The target was a DUF1801 domain-containing protein from the Bacteroidota/Chlorobiota group, possibly a single domain of a longer chain. Its site was a surface of loops, strands and short helical stretches, in which exposed aromatic side chains lay among lysines and an arginine.

Target sequence: MNKFQKVDFKSIDDFLDYLPEEELNIVQRLRSLIIDTVPEIKERLAYNVPFYYRHYRLLYIWPSAIPWGGLKSGVSLGFCYGALIVDGGYLNKTDKKQTATKNFKNVKEIDVFLLRDLIYQSTEIDNALFKKKRNKTK

The starting design, a three-helix minibinder of 86 residues: NDDDDDDEDEEKREKKTEKKMKKFQDALEEFMNKEPTEELMEKTLSEMEDFLKGLAKMGYSNFDEEQMKELMKEFKEYLEEIKKKR

Folding the sequences together gives this model.
Amino acid sequence: MNKFQKVDFKSIDDFLDYLPEEELNIVQRLRSLIIDTVPEIKERLAYNVPFYYRHYRLLYIWPSAIPWGGLKSGVSLGFCYGALIVDGGYLNKTDKKQTATKNFKNVKEIDVFLLRDLIYQSTEIDNALFKKKRNKTK
Amino acid sequence: NDDDDDDEDEEKREKKTEKKMKKFQDALEEFMNKEPTEELMEKTLSEMEDFLKGLAKMGYSNFDEEQMKELMKEFKEYLEEIKKKR
């Protein structure tokens, strides 16, 4: 499949159906982890990949099979407020942006306890930002 | 890492980048469905570059400058191949 071929998914199921098996396995494990950790989180496609929202946009999953993410193989898990997460150097923060990422080549690389901690920190940041915004608008 | 009004700025940048993707997709669709003129090719390349810069600014892609140049070169070659076949 040409990497420049247009994709336009109408649903999460369409997105999942597109993925090669090895990337699908990683994506489904990460999706399950996110949803299990934060049951109220909303999953929505943007840029043809799933993004995850509470008060704000918190997370995304970008498989290398979906154009424009820049990953040659595997799957990227993105933390939209990753710069504020205490992670011991685990996340890739080289672009000096608020977003930080971790790349996975297979399901064995998924450290469930570590990632749950990072996802939980994301929800704490989300709550703090939301509380701050409410105080500004009073 | 300036954090004044970061959540409002982020939301605006997200919407702007989504609009750039839409513009890029529309330009590419036009190139694929209409006579692939030089003007349409240049428009499509410009919209792609604008979109990719937006993604990079949001932190959703890890393209450095060299990778961006290579990707733009590869995409131009792809569009020229399509133009030749029509």

All structures were computed, and the effect of each mutation was inferred from those predictions rather than measured. Each mutant was built on, and compared with, the best design so far, called the incumbent.

When introduced into the starting binder, E14W/F51Y/L55A/G59K greatly impaired predicted binding. Binder E14 had formed a salt bridge with target R57, while binder F51 and L55 had both rested against target Y47 and W68. The mutant could not be placed reliably, so the loss of charge and reshaping of the nonpolar surface were only plausible causes.

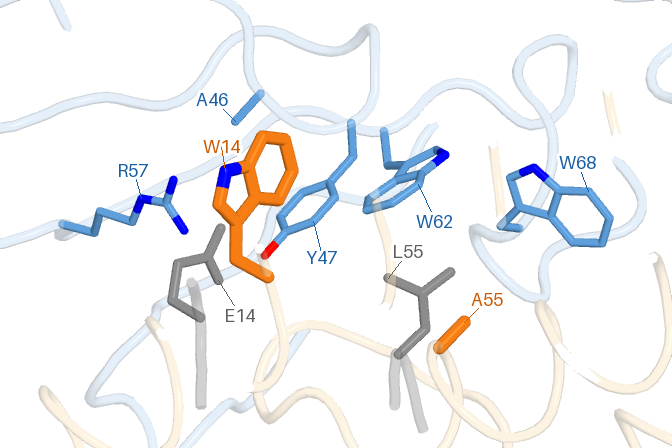
E14W and L55A near target Y47, R57, W62 and W68, with old side chains in gray, new ones in orange and target residues in blue. Here and below, any dashes link polar atoms that lie close in one sampled model; the text goes by what most predictions agree on, which may be fewer bonds.

The F24V/N62S mutant looked like a far worse binder in the prediction, with no dependable complex. Binder F24 had lain against target W68, whereas binder N62 had only grazed target G69 and T101. Valine may have been too short to reach the indole, although the mutations were not separated.

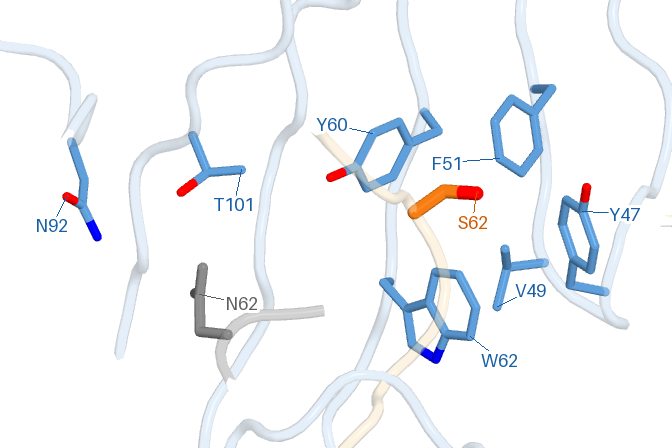
N62S laid onto the earlier pose, near target Y60, W62 and T101.

With E10D/Y60D/S61A/L71K, computed binding stayed about the same. Binder Y60 had nestled among target Y47, F51, Y60 and W62. The aspartate retained contact with target F51, hydrogen-bonded to target Y47 and paired with target R57, whose salt bridge to binder position 10 disappeared. Binder A61 met target W62, and binder K71 left target F4 and W68. Gains perhaps offset losses, and the starting design remained the incumbent.

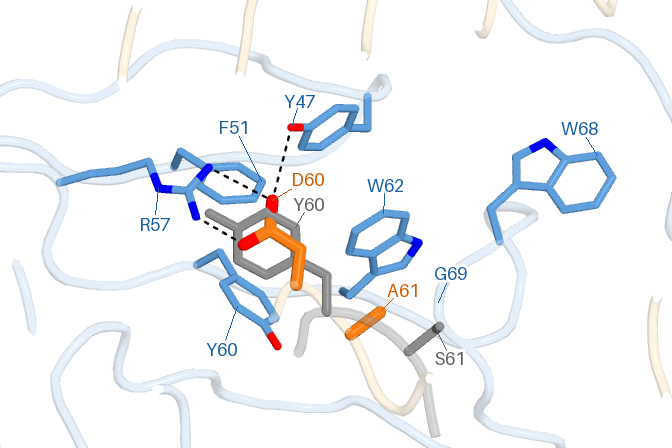
Y60D and S61A near target Y47, F51, R57, Y60 and W62.

Introducing E11D/F24Y/L55V/F63Q was predicted to weaken binding severely, and no trustworthy pose emerged. Binder E11 had made no steady contact, but binder F24, L55 and F63 had all touched target W68. Making that tryptophan's surroundings more polar and less complete probably cost hydrophobic burial.

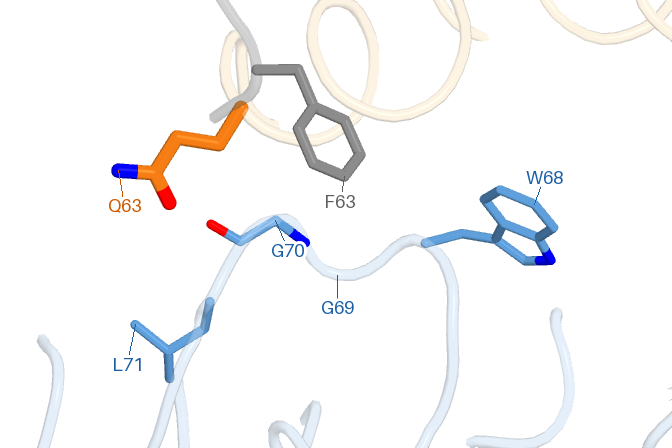
F63Q near target W68, G69 and G70.

The N1H/E18N/M48F/F75G mutant was modelled as a worse binder than the incumbent. Binder N18 hydrogen-bonded to target Y47, and binder F48 reached both target F4 and W68. However, glycine at binder position 75 gave up most of its contact with target F4, and binder L71 lost that ring too. Glycine also tends to destabilize helices, which may have contributed.

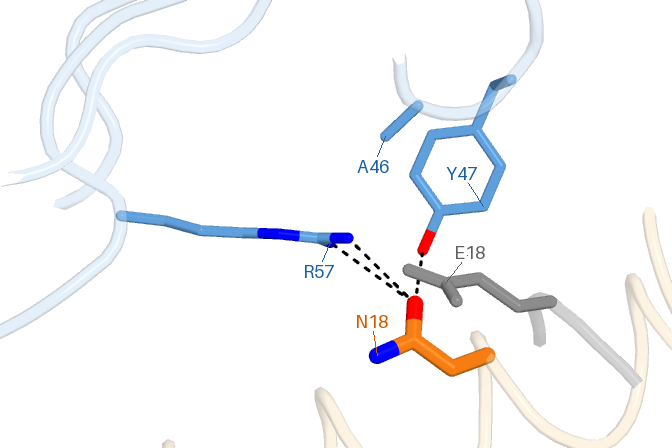
E18N near target A46, Y47 and R57.

For E18Q/Q25M/S61P/L71F, predicted binding deteriorated. Binder Q18 added contact with target A46, M25 with target K6, and P61 with target T99 through T101. Meanwhile, binder F71 kept target W68 but lost target F4, and binder F63 left target G70. Proline might have distorted the binder's loop, but the contacts singled out no cause.

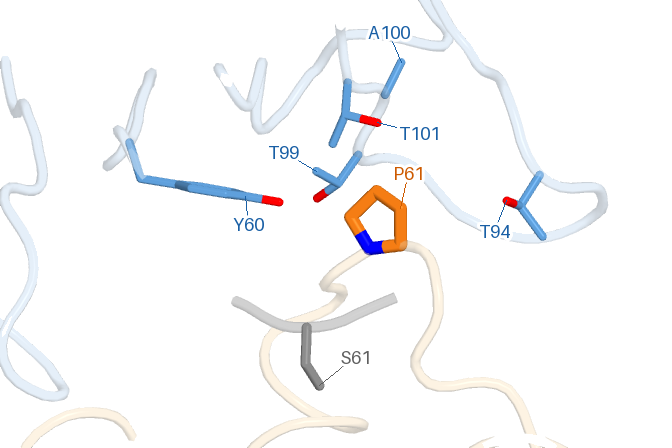
S61P near target T99, A100 and T101, with the old binder laid onto the new pose.

When introduced, E10M/M32E improved predicted binding, and this mutant became the incumbent. Binder position 10 exchanged its salt bridge with target R57 for a light touch on target Y81 and Q98, and binder Y60 lost its hydrogen bond to R57. Binder position 32 made no steady contact before or after. The contacts did not explain the gain.

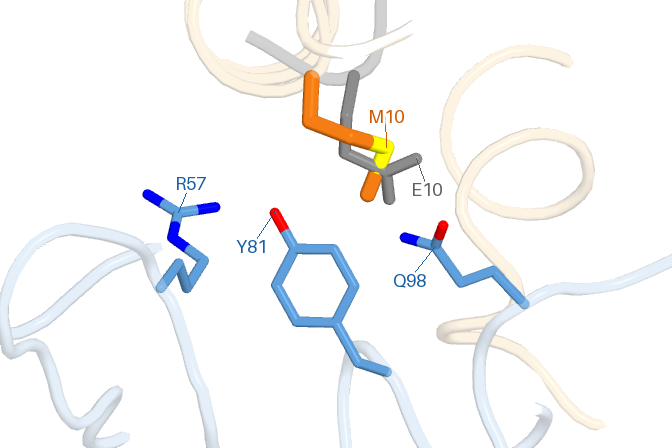
E10M near target R57, Y81 and Q98.

The A56K/Y60H/E74P/Y78L mutant appeared much worse in the computed comparison. Binder H60 still sat against target Y47 and F51, but binder P74 and L78 both lost target F4, and the salt bridge from position 74 to target K3 vanished. Proline lacks the amide hydrogen that a helix needs, so it may have disturbed the binder's third helix.

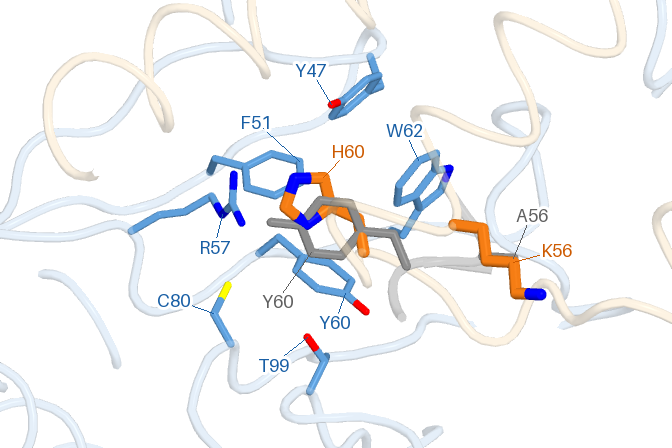
Y60H and A56K near target Y47, F51, R57, Y60 and T99.

With D5Q/L55R/M58Q/E74I, expected binding fell sharply, leaving no reliable structure. Binder L55 had lain among target Y47, W62 and W68, a poor environment in which to bury a charge. Isoleucine also could not reproduce the salt bridge from binder E74 to target K3. Either could have contributed.

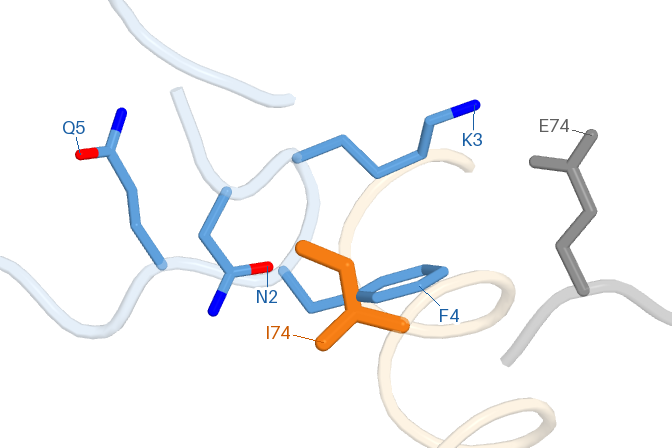
E74I laid onto the earlier pose, near target N2, K3 and F4.

On its own, M21F strengthened predicted binding and was carried forward. Methionine had touched target Y47, and phenylalanine kept that contact while extending to target N48. Binder Q25 also settled against target K6, although binder Y60 left target W62. A broad, rigid ring probably matched the tyrosine better than a flexible chain had.

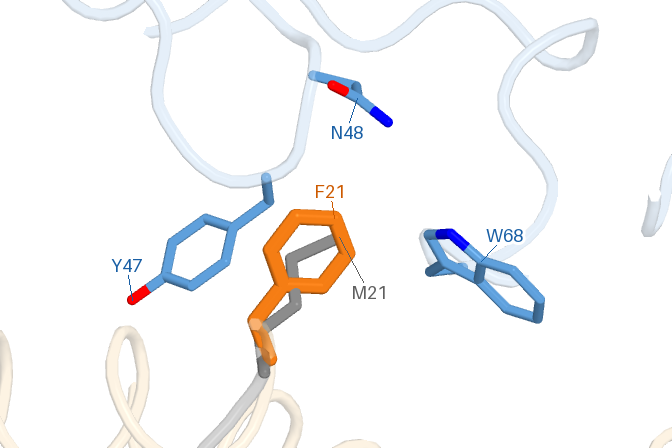
M21F near target Y47, N48 and W68.

The D4F/D7V mutant was predicted to be a better binder and became the incumbent. Binder position 4 moved from target K136 to a patch comprising target A83, L84, K96, K97 and Q98. Binder position 7, by then without steady contact, gained target Y56 and L129. Nonpolar side chains seemed to suit this end of the first helix, though their contributions were not separated.

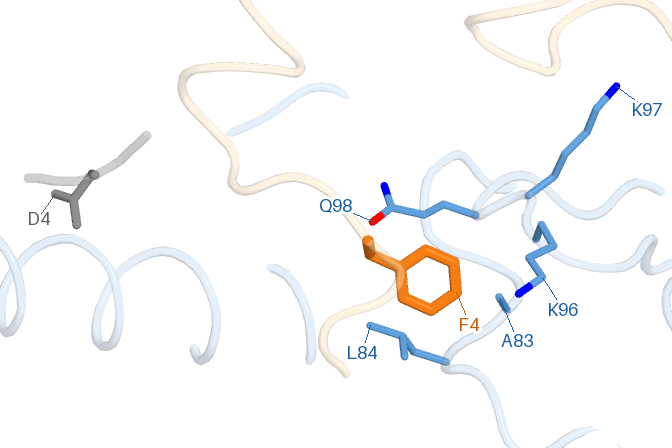
D4F near target A83, L84, K96, K97 and Q98, with the old binder laid onto the new pose.

For V7W/E32S/F51K/M58L, modelled binding deteriorated greatly. The pose shifted, with binder W7 lying on target Y53 and H55 instead of Y56. Binder K51 lost target Y47 and W68, and backbone hydrogen bonds from binder positions 32 and 58 to target K6 and T99 disappeared. Both added bulk and the loss of a central aromatic ring were plausible causes.

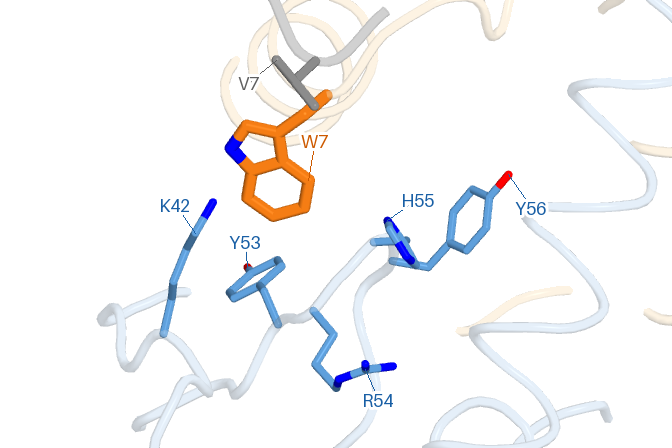
V7W near target Y53, H55 and Y56, with the old binder laid onto the new pose.

Introducing E11R/F21Y had little effect on predicted binding, and the mutations were not kept. Binder R11 lay against target Y56, as the glutamate had. Binder Y21 preserved the ring contact with target Y47 and added a hydrogen bond to target N48, which perhaps only repaid the cost of removing water from its hydroxyl.

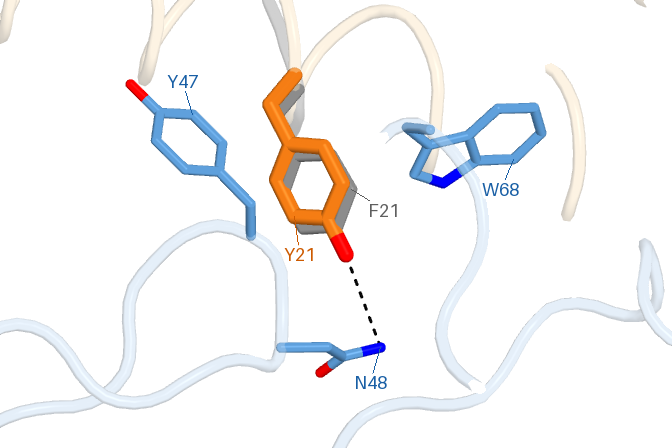
F21Y near target Y47, N48 and W68.

The E11R/F24E mutant looked far worse by prediction and yielded no credible pose. Since E11R had just been tolerated alongside F21Y, suspicion fell on F24E. It replaced a ring lying against target W68 with a carboxylate, which is costly to bury and might also have disrupted the binder's own core.

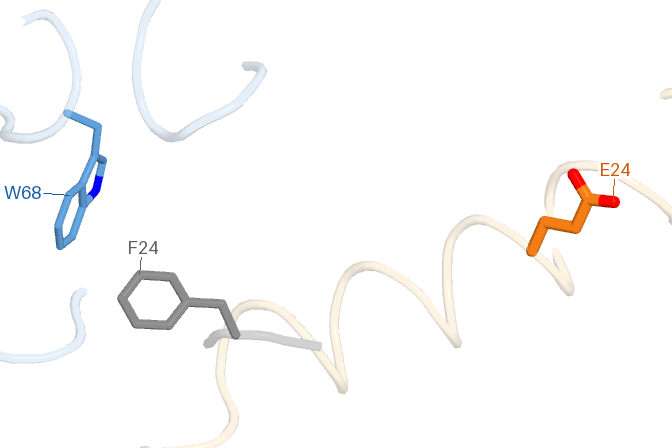
F24E laid onto the earlier pose, near target W68.

With E18D/Q25M/E29G/M48F, computed binding improved, and all four mutations were carried forward. Binder D18 kept the glutamate's salt bridge with target R57 and added a hydrogen bond to target Y47. Binder F48 spanned target F4 and W68, where methionine had reached only W68. Binder M25 stayed against target K6, while binder G29 surrendered its salt bridge to that lysine. Q25M and M48F had each appeared in poorer mutants, so their value could not be judged apart from their companions.

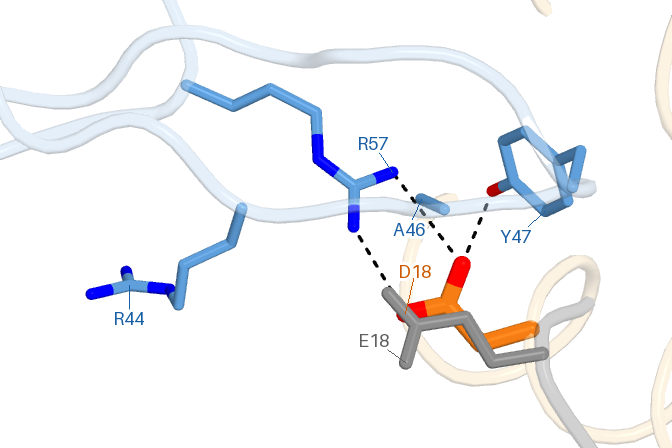
E18D near target A46, Y47 and R57.

When introduced, F24L/F48R/L55F/Y60F greatly impaired predicted binding. Binder L24 only brushed target W68, and binder R48 lost target F4. Binder F55 held target W62 but neither Y47 nor W68, and binder F60 also left Y47. The losses suggested that shape mattered here as well as hydrophobicity.

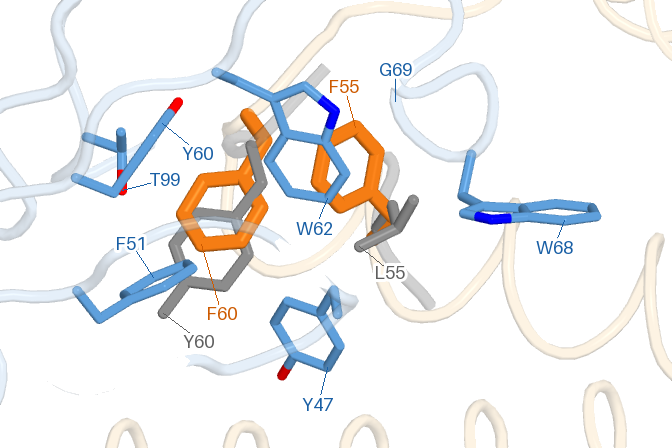
Y60F and L55F near target Y47, F51, Y60, W62 and W68.

The L71I mutant was predicted to bind neither better nor worse, and the incumbent stood. Isoleucine touched target F4 just as leucine had. Binder F63 regained target W68, while binder E74 lost a salt bridge with target K72. The branching of this side chain evidently mattered little.

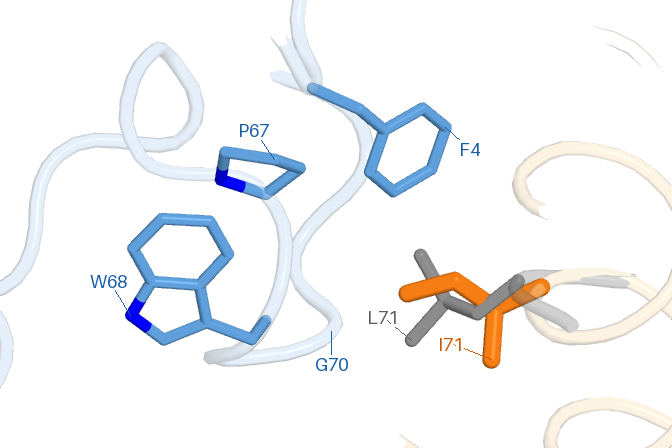
L71I near target F4, P67, W68 and G70.

For F4L/S61F/L71K/E74M, predicted binding persisted essentially unchanged, and the incumbent was retained. Binder L4 occupied the patch around target A83 and K97, from which the phenylalanine had drifted. Binder F61 met target W62, and binder K71 traded target F4 for hydrogen bonds to the backbone of target P67 and G69. These gains may have balanced the loss of binder E74's salt bridges to target K3 and K72.

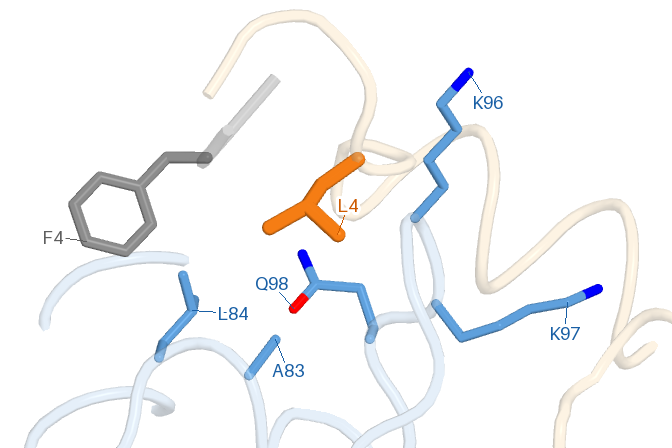
F4L near target A83, L84, K96, K97 and Q98, with the old binder laid onto the new pose.

Introducing E8I/D18A/E32K/E74H weakened predicted binding. Binder I8 lost target K133, A18 lost the polar bonds to target Y47 and R57, K32 withdrew from target K6, and H74 lost the salt bridges to target K3 and K72. Removing so much negative charge opposite a basic surface was the likely explanation.

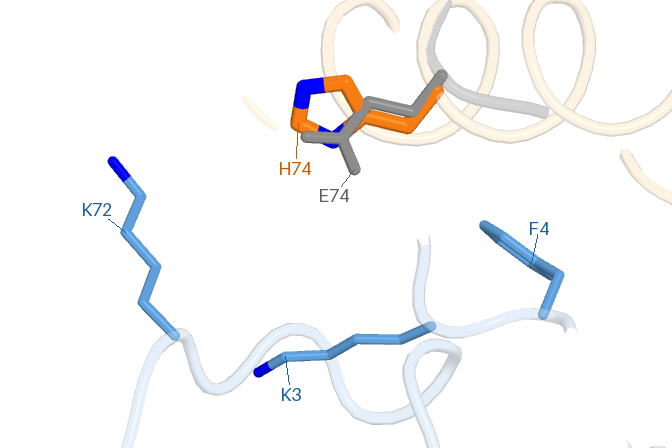
E74H near target K3, F4 and K72.

The best design overall therefore carried D4F/D7V/E10M/E18D/M21F/Q25M/E29G/M32E/M48F. It was predicted to bind far better than the starting design, with a confidently modelled interface.

Final sequence: NDDFDDVEDMEKREKKTDKKFKKFMDALGEFENKEPTEELMEKTLSEFEDFLKGLAKMGYSNFDEEQMKELMKEFKEYLEEIKKKR

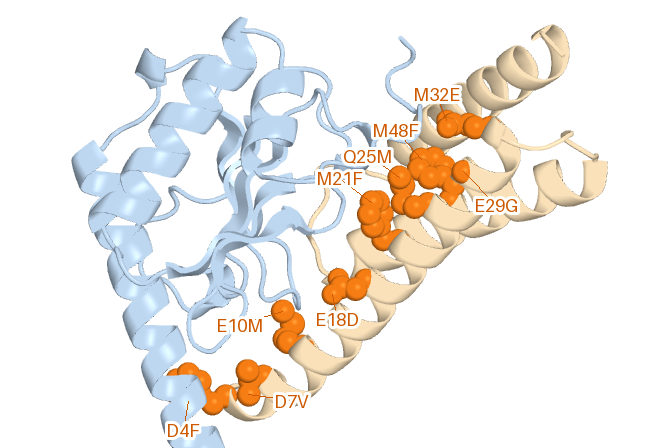
The final complex, with the target in pale blue, the binder in pale orange and side chains that differ from the start as orange spheres.

The predictions favored, above all, a fitted nonpolar surface around target Y47 and W68, supplied by binder F21, F24, F48, F51, L52 and L55. An aromatic ring was preferred to methionine at binder position 21. Every mutant that altered binder F24, F51 or L55 fared far worse, though always with other mutations present. Binder F48, F75 and Y78 covered target F4, and nonpolar residues at binder positions 4 and 7, with valine against target Y56, were favored as a pair.

Around this center, the models favored acidic side chains facing basic ones, notably binder D18 against target R57 and binder E32 near target K6, although the salt bridges from binder positions 10, 29 and 74 were dispensable in some combinations. Binder positions 11, 61 and 71 accepted varied chemistry. The changes to avoid, by these predictions, were charges or ill-fitting shapes in the aromatic center, proline or glycine where the third helix met target F4, and wholesale removal of the acidic rim.